Designing a minibinder for a bacterial 3D domain-containing protein

How can a small helical protein grip a surface made largely of loops and crowded with positive charge? This site on a bacterial 3D domain-containing protein mixes arginines and lysines with nonpolar side chains and exposed backbone, and any group that a binder buries there must make up for the water it displaces. Every structure below, and every gain, loss or tie, is computed rather than measured.

Target sequence: MSDPAIRSYGRWWRYLGMAAVALCLMSACAHYEKREMVVTAYSDDPISTNWRRGKILFWRAYVASGPNKGKRKRVGITSSGTRARRGTVAADTKYYPYGTVMIIPGYGTGVVEDIGSAIKGPNRLDVFFGTRKRALKWGRQRLRVKIKR

Starting binder, 66 residues: DKEIERRIKFLVKNWEADDLDQAREYLRQTEELLKIATNPEFIEKLEELRNIFEANVEDYEYEAAQ

Co-folded model of the target and the binder:
Amino acid sequence: MSDPAIRSYGRWWRYLGMAAVALCLMSACAHYEKREMVVTAYSDDPISTNWRRGKILFWRAYVASGPNKGKRKRVGITSSGTRARRGTVAADTKYYPYGTVMIIPGYGTGVVEDIGSAIKGPNRLDVFFGTRKRALKWGRQRLRVKIKR
Amino acid sequence: DKEIERRIKFLVKNWEADDLDQAREYLRQTEELLKIATNPEFIEKLEELRNIFEANVEDYEYEAAQ
């Protein structure tokens, strides 16, 4: 069944359909949402080492939520169970599940791996630095963050 | 024992390294202590210190590469 208009349109239509699917797939793979967010920083901070049993106070805390709920919290370990490192992001996981990739101006690429009691809502992040000095220098910034969808 | 505990206390007191060389040295000391420590509480603290000093080193290395 070959109609010149249908053949031309149909043949080109199939290529357009395949091209559109490829563009959608490529677009979906490379798609970043841009959002203005307030970004602070944190680092490892061994909660005060006070002496209770003569030598070293072993502070024990438990993860209140997430996949490690009820487990003992360790210094340098995120709520998702990873070791905190340059690139670790704390976010509200109701909006940004663990594994969400973000591009944060001045910081670089980050991955949501952590949470914080003060880090709530869709416009709030906390970025990890391996040193307190760098975290303090970062301060509090209002930034246009790219979020991989 | 008492010497391992003393070395742990030093590292805890100085947990924030001042530069890359110091971060690498404290990481090395922490790893040495992990090889010989047998007390579970010391091992746990040493593992936390290792996390801290590894992050210190990574952060200083990142900044040096910029």

Each round mutates the baseline, the best binder so far, and is compared with it. The target's residues are marked as such; all others are the binder's.

Round 1. Q: What follows from mutating lysine 45 to glutamine and asparagine 56 to glutamine? A: The design is predicted to bind better. In helix 3, Gln45 keeps the lysine's contact with target Ile56 and also reaches target Trp51. Gln56 trades a hydrogen bond to the backbone of target Gly130 for packing against target Thr131. Shedding a positive charge may suit this basic surface, but neither mutation is tested alone. Both enter the baseline.

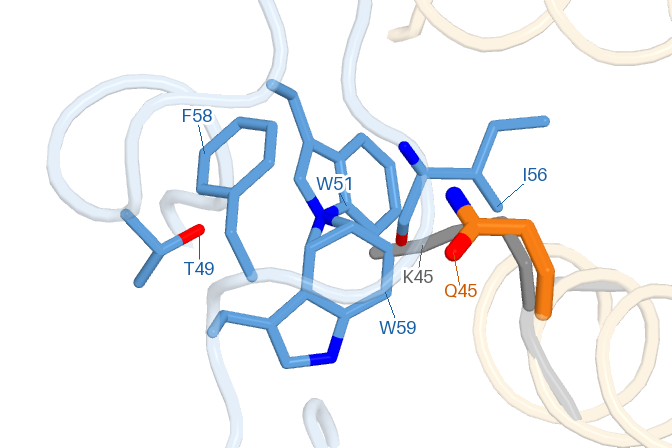
Lysine 45 to glutamine near target Trp51 and Ile56, with the old side chain gray, the new one orange and target residues blue. In every panel, a dashed line is a polar contact in that particular model; the discussion ignores those that don't recur across predictions.

Round 2. Q: What about glutamate 16 to glutamine with glutamine 56 to arginine? A: This is a far poorer predicted binder. No reliable placement on the target emerges. In the baseline, the loop residue Glu16 hydrogen-bonds to the backbone of target Arg132 and Lys133, and Gln56 lies against neighbouring target Thr131. Removing an acid and adding a base beside this positive stretch plausibly disfavors docking. The baseline stays.

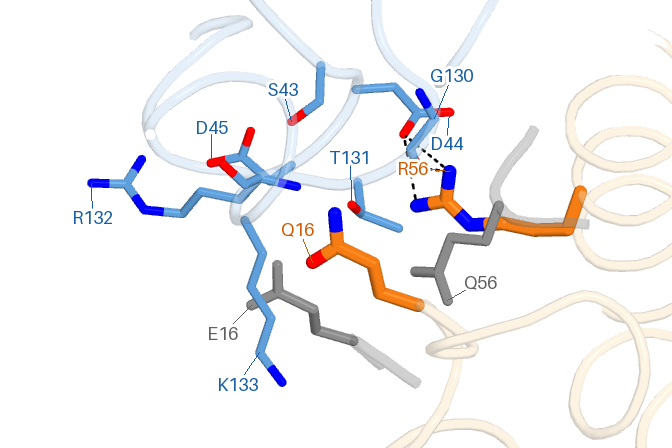
Glutamate 16 to glutamine and glutamine 56 to arginine, near target Thr131, Arg132 and Lys133.

Round 3. Q: How do glutamate 16 to tyrosine and glutamine 45 to phenylalanine fare? A: The modelled interaction gets much weaker. Tyr16 rests on target Asp45 and Arg132 without the glutamate's backbone hydrogen bonds, while Phe45 leaves target Trp51 and Ile56 for target Arg53 and Trp59. The binder shifts, and Trp15 loses much of its packing. Either ring could be responsible, and neither is kept.

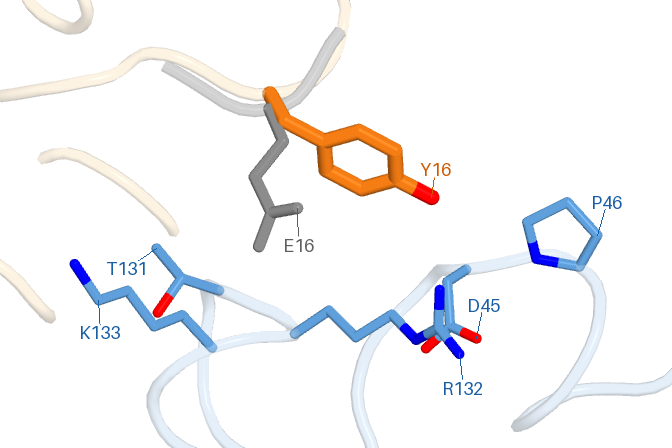
Glutamate 16 to tyrosine beside target Asp45, Arg132 and Lys133.

Round 4. Q: Suppose the mutations are glutamate 41 to alanine and glutamate 48 to leucine? A: The variant is expected to be a weaker binder. Ala41 gives up a salt bridge to target Arg60 and only grazes the surface. Leu48 still touches target Trp59 and Val75, but its hydrocarbon side chain cannot replace the hydrogen bonds to that tryptophan and to the valine's backbone. Both glutamates remain.

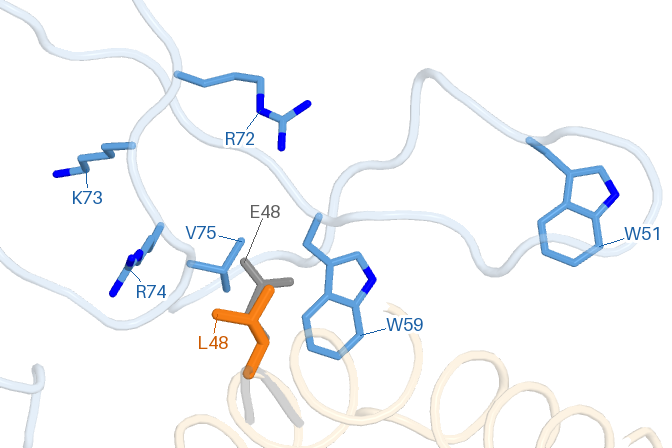
Glutamate 48 to leucine near target Trp59, Arg74 and Val75.

Round 5. Q: What does tryptophan 15 to tyrosine do? A: It yields a better predicted binder. The tryptophan in this loop spreads over target Asp44 through Ile47 and Arg132. The smaller tyrosine keeps contact with target Pro46 and hydrogen-bonds to target Asp45. A ring tipped with a hydroxyl seems to suit this acidic patch better than broader coverage does. Tyr15 is carried forward.

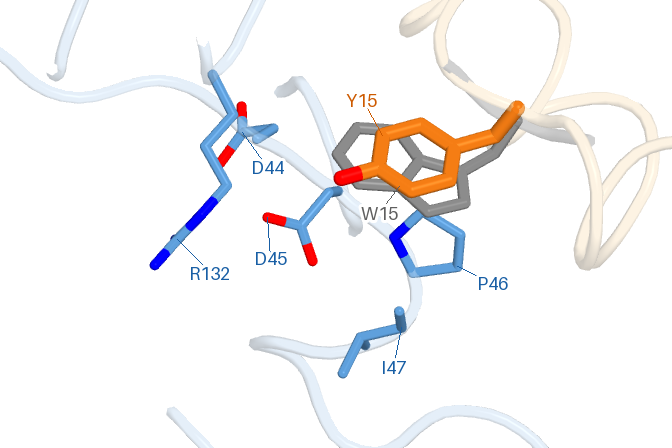
Tryptophan 15 to tyrosine beside target Asp45 and Pro46.

Round 6. Q: What comes of arginine 6 to lysine, lysine 9 to glutamate and glutamate 54 to tryptophan? A: Predicted binding is about the same. Positions 6 and 9 in helix 1 have no lasting target contact before or after. Trp54 lies against target Arg83 and Arg85, while Glu54's salt bridge to target Arg83 disappears, as does Glu58's. Aromatic packing on arginine may offset the lost charge pairing. The baseline is unchanged.

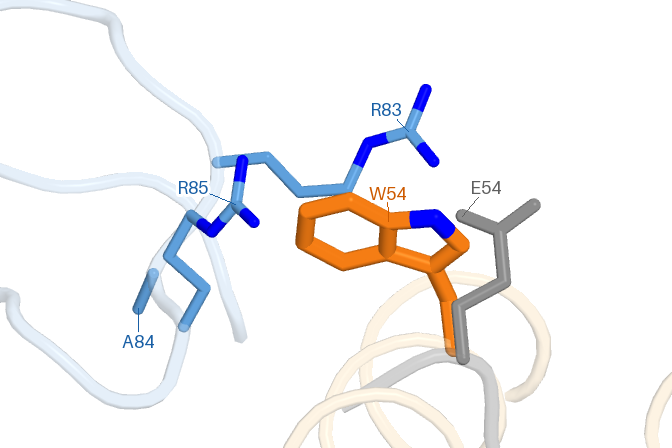
Glutamate 54 to tryptophan near target Arg83 and Arg85.

Round 7. Q: And lysine 9 to glutamate by itself? A: The modelled interaction holds about level. Neither side chain steadily engages the target, although Glu44 loses its salt bridge to target Arg74 elsewhere. Negative charge without a partner apparently adds little, even against a basic target. Lys9 stays.

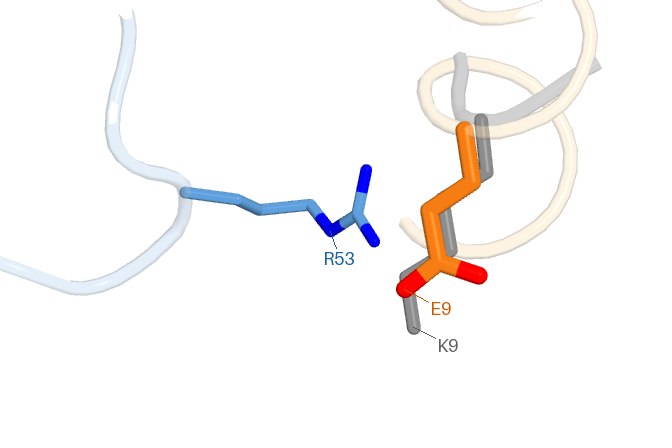
Lysine 9 to glutamate, shown with target Arg53.

Round 8. Q: What is the effect of asparagine 51 to aspartate? A: The design is predicted to bind far worse. Asp51, in helix 3, gains a salt bridge to target Arg74 but loses the hydrogen bond to the backbone of target Val75. Glu48 lets go of that backbone too, and Glu44 parts from target Arg74. Asparagine's amide can donate a hydrogen bond and a carboxylate cannot, which may matter more here than charge. Asn51 is retained.

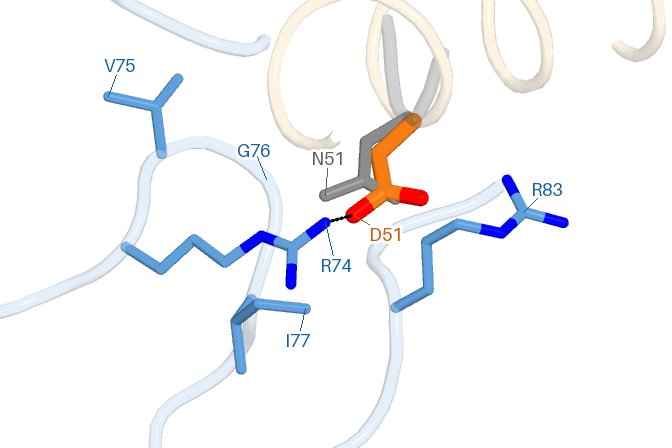
Asparagine 51 to aspartate among target Arg74, Val75 and Arg83.

Round 9. Q: How does tyrosine 62 to glycine turn out? A: A much weaker binder is expected. Near the end of helix 3, Tyr62 lies against target Arg86 and hydrogen-bonds to the backbone of target Tyr107. Glycine does neither, and Glu63 also loses its salt bridge to target Arg86. Glycine's flexibility may loosen the helix as well. The tyrosine stays.

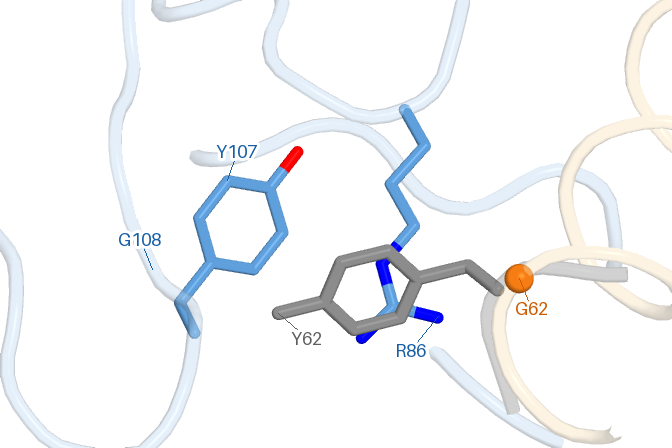
Tyrosine 62 to glycine near target Arg86 and Tyr107.

Round 10. Q: What happens with glutamate 48 to leucine alone? A: Predicted binding is far worse. Leu48 touches target Trp59 and Val75, but forfeits the salt bridge to target Arg74 and the hydrogen bond to the backbone of target Val75. Glu44 and Glu47 also lose their pairing with that arginine. Glu48 appears to hold a polar network together, and this mutation could explain the loss in round 4. It is set aside.

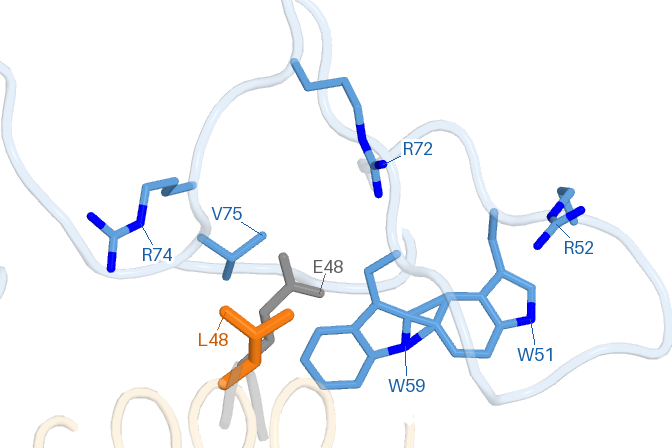
Glutamate 48 to leucine with target Trp59, Arg74 and Val75.

Round 11. Q: What of asparagine 51 to threonine with tyrosine 60 to tryptophan? A: The pair makes a much poorer predicted binder. Trp60 sits on target Thr131, as the tyrosine does. Thr51 touches target Gly76 and Arg83, but neither it nor Glu48 hydrogen-bonds to the backbone of target Val75. The echo of round 8 points to position 51, though the tryptophan may contribute. The baseline stands.

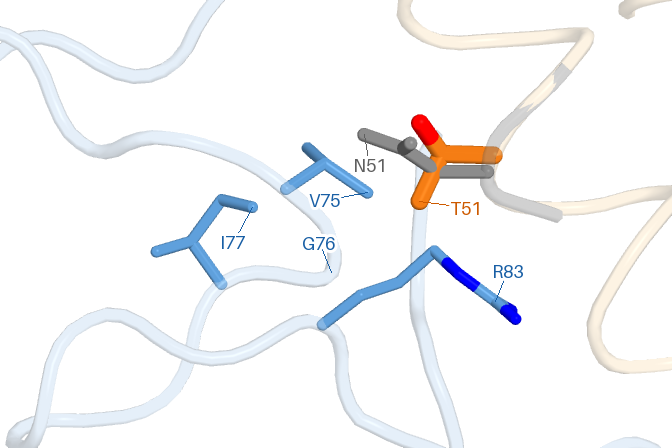
Asparagine 51 to threonine near target Val75, Gly76 and Arg83.

Round 12. Q: Where do valine 12 to histidine and isoleucine 52 to arginine lead? A: The modelled interaction becomes far weaker. In the baseline, Val12 rests on target Pro46 and Trp51, and Ile52 on target Pro46 and Val75. In the variant the binder shifts: His12 meets target Arg53 and Phe58, and Arg52 sits near the like charge of target Arg53. Polar groups probably fit this nonpolar patch badly. Neither mutation is adopted.

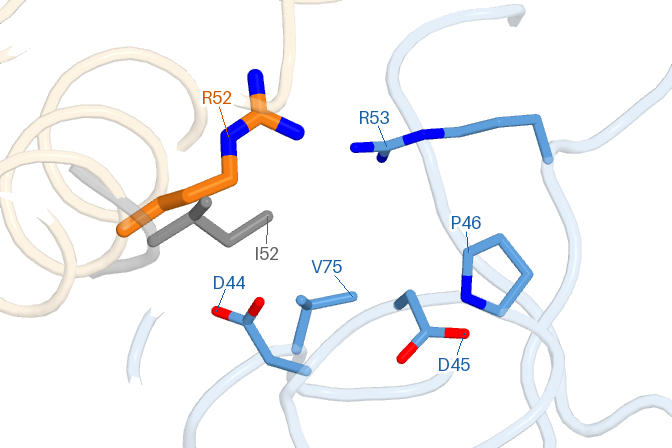
Isoleucine 52 to arginine near target Pro46, Arg53 and Val75.

Round 13. Q: What results from glutamate 16 to methionine, leucine 49 to valine and tyrosine 62 to phenylalanine? A: The variant is predicted to bind worse. Met16 still touches target Arg132 and Phe62 still touches target Arg86, but both lose their hydrogen bonds to target backbone. Val49 picks up a contact with target Trp59. Packing seems an inadequate substitute for those bonds, though the effects cannot be separated. The baseline carries on.

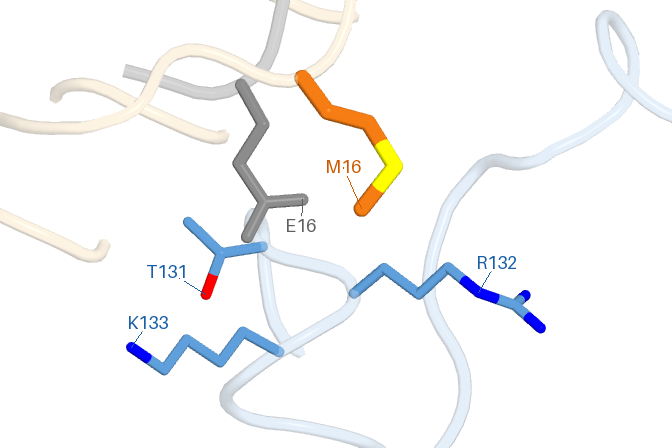
Glutamate 16 to methionine beside target Thr131, Arg132 and Lys133.

Round 14. Q: How about isoleucine 52 to lysine, alanine 55 to threonine and aspartate 59 to tryptophan? A: This is expected to be a far weaker binder. The model finds no trustworthy arrangement for the complex. In the baseline, Ile52 covers nonpolar surface, Ala55 fits against target Phe128, and Asp59 pairs with target Arg86 and Arg134. Buried charge, crowding or lost salt bridges could each be the cause. All three mutations are dropped.

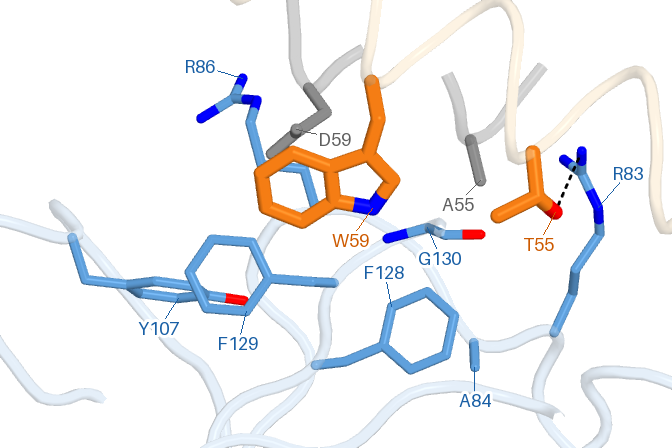
Aspartate 59 to tryptophan and alanine 55 to threonine, near target Arg86, Phe128 and Phe129.

Round 15. Q: What do glutamate 54 to isoleucine and glutamate 63 to aspartate change? A: Predicted binding hardly moves. Ile54 keeps the packing on target Arg83 without the salt bridge, suggesting again that this charge is dispensable. The shorter Asp63 still pairs with target Arg134, though no longer with target Arg86. The baseline is retained.

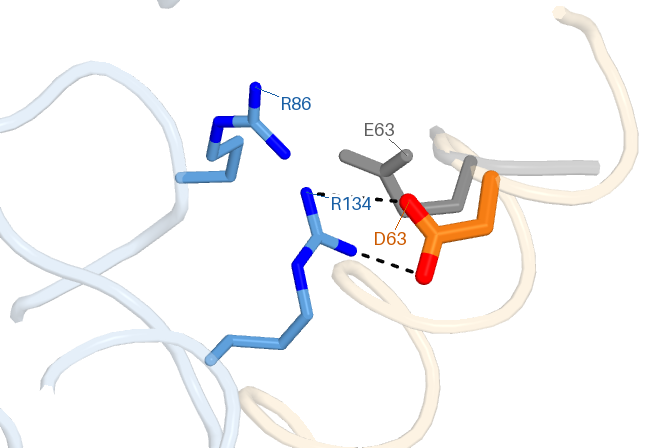
Glutamate 63 to aspartate with target Arg86 and Arg134.

Round 16. Q: What is the result of glutamate 44 to tryptophan, glutamate 54 to tryptophan and valine 57 to isoleucine? A: The design is expected to be a stronger binder. Trp44 replaces salt bridges to target Arg72 and Arg74 with packing on them, and Trp54 lies on target Arg83. Position 57 stays out of steady contact. Meanwhile, Glu41 pairs with target Arg60 and Arg72. Indole rings can interact favorably with arginine, which may explain the gain, but no single mutation can be credited. All three join the baseline.

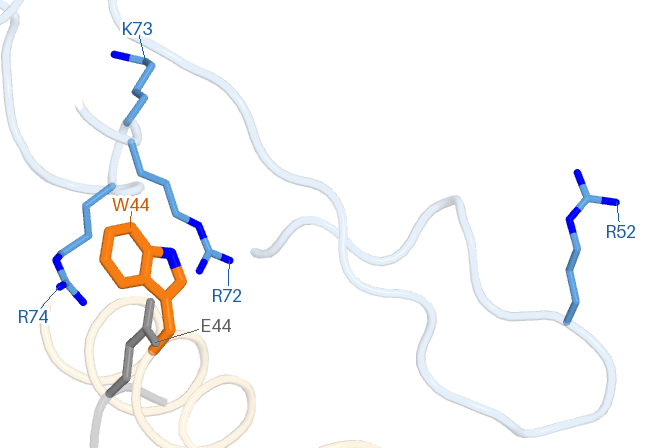
Glutamate 44 to tryptophan beside target Arg72 and Arg74.

Round 17. Q: How does the binder respond to aspartate 18 to glutamate and glutamate 63 to glutamine? A: It is predicted to bind much worse. No dependable bound position is found. In the baseline, Asp18 makes a backbone hydrogen bond with target Lys133, and Glu63 pairs with target Arg86 and Arg134. Since aspartate at 63 is tolerated in round 15, the lost charge is a plausible cause, but a disturbed loop at 18 is also possible. Neither mutation is kept.

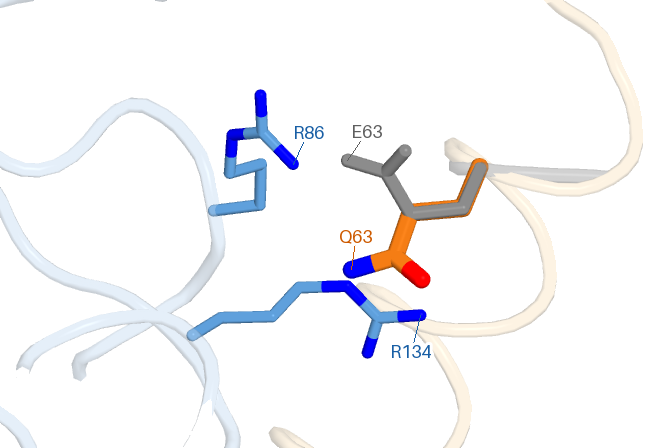
Glutamate 63 to glutamine near target Arg86 and Arg134, with the variant overlaid on the baseline's pose.

Round 18. Q: What follows from lysine 9 to glutamate with valine 12 to isoleucine? A: The modelled interaction is essentially unchanged. Both original residues touch target Trp51. Glu9 keeps that contact and adds target Ile56, while Ile12 moves to target Pro46, Ile47 and Ile56. The wider contact brings no evident advantage, and the baseline stays.

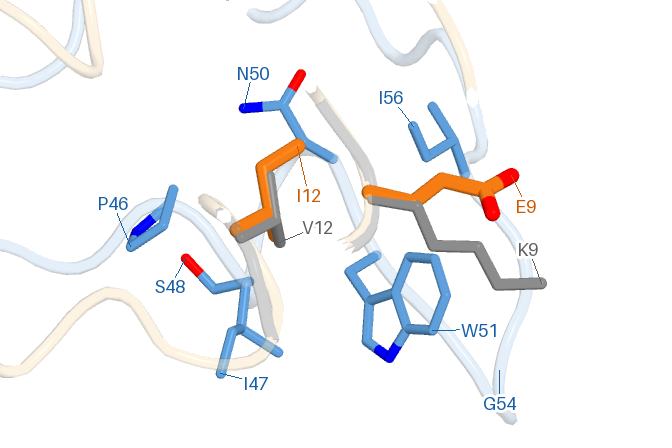
Valine 12 to isoleucine and lysine 9 to glutamate, near target Pro46, Ile47, Trp51 and Ile56.

The best design is the one from round 16, carrying Tyr15, Trp44, Gln45, Trp54, Gln56 and Ile57. It is predicted to bind far better than the starting binder, and its interface is modelled with confidence.

Final binder: DKEIERRIKFLVKNYEADDLDQAREYLRQTEELLKIATNPEFIWQLEELRNIFWAQIEDYEYEAAQ

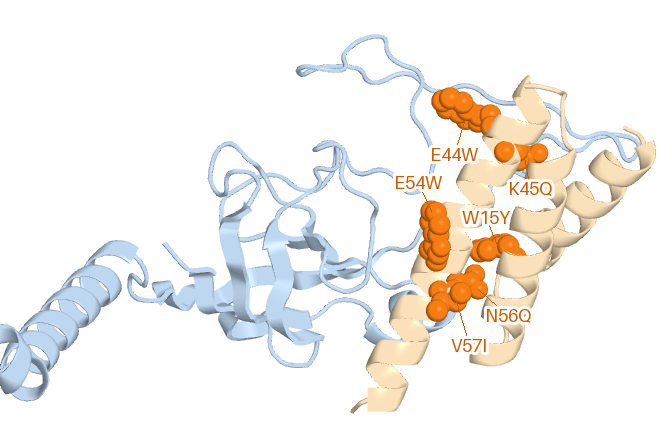
The final complex, with the target pale blue, the binder pale orange and side chains that differ from the start as orange spheres.

What does this target want? The predictions favor a long helix that pairs precise polar contacts with packing. The clearest evidence comes from single mutations: Glu48 and Asn51 hydrogen-bonding to the backbone of target Val75, Tyr62 reaching target Arg86 and the backbone of target Tyr107, and tyrosine over tryptophan at 15, beside target Asp45 and Pro46.

Combined mutations suggest, less firmly, keeping Glu16 at the backbone of target Arg132 and Lys133, and acids at 59 and 63 facing target Arg86 and Arg134. They also favor a nonpolar residue at 52, a small one at 55, glutamines at 45 and 56, and tryptophans at 44 and 54 lying against arginines, with Glu41 supplying nearby charge. Position 9 tolerates either charge.

The predictions argue against placing positive charge near the target's basic residues or on its nonpolar patch, and against trading a hydrogen bond to its backbone for extra packing or a new salt bridge. On this surface, an acid appears to help only where its position suits a partner.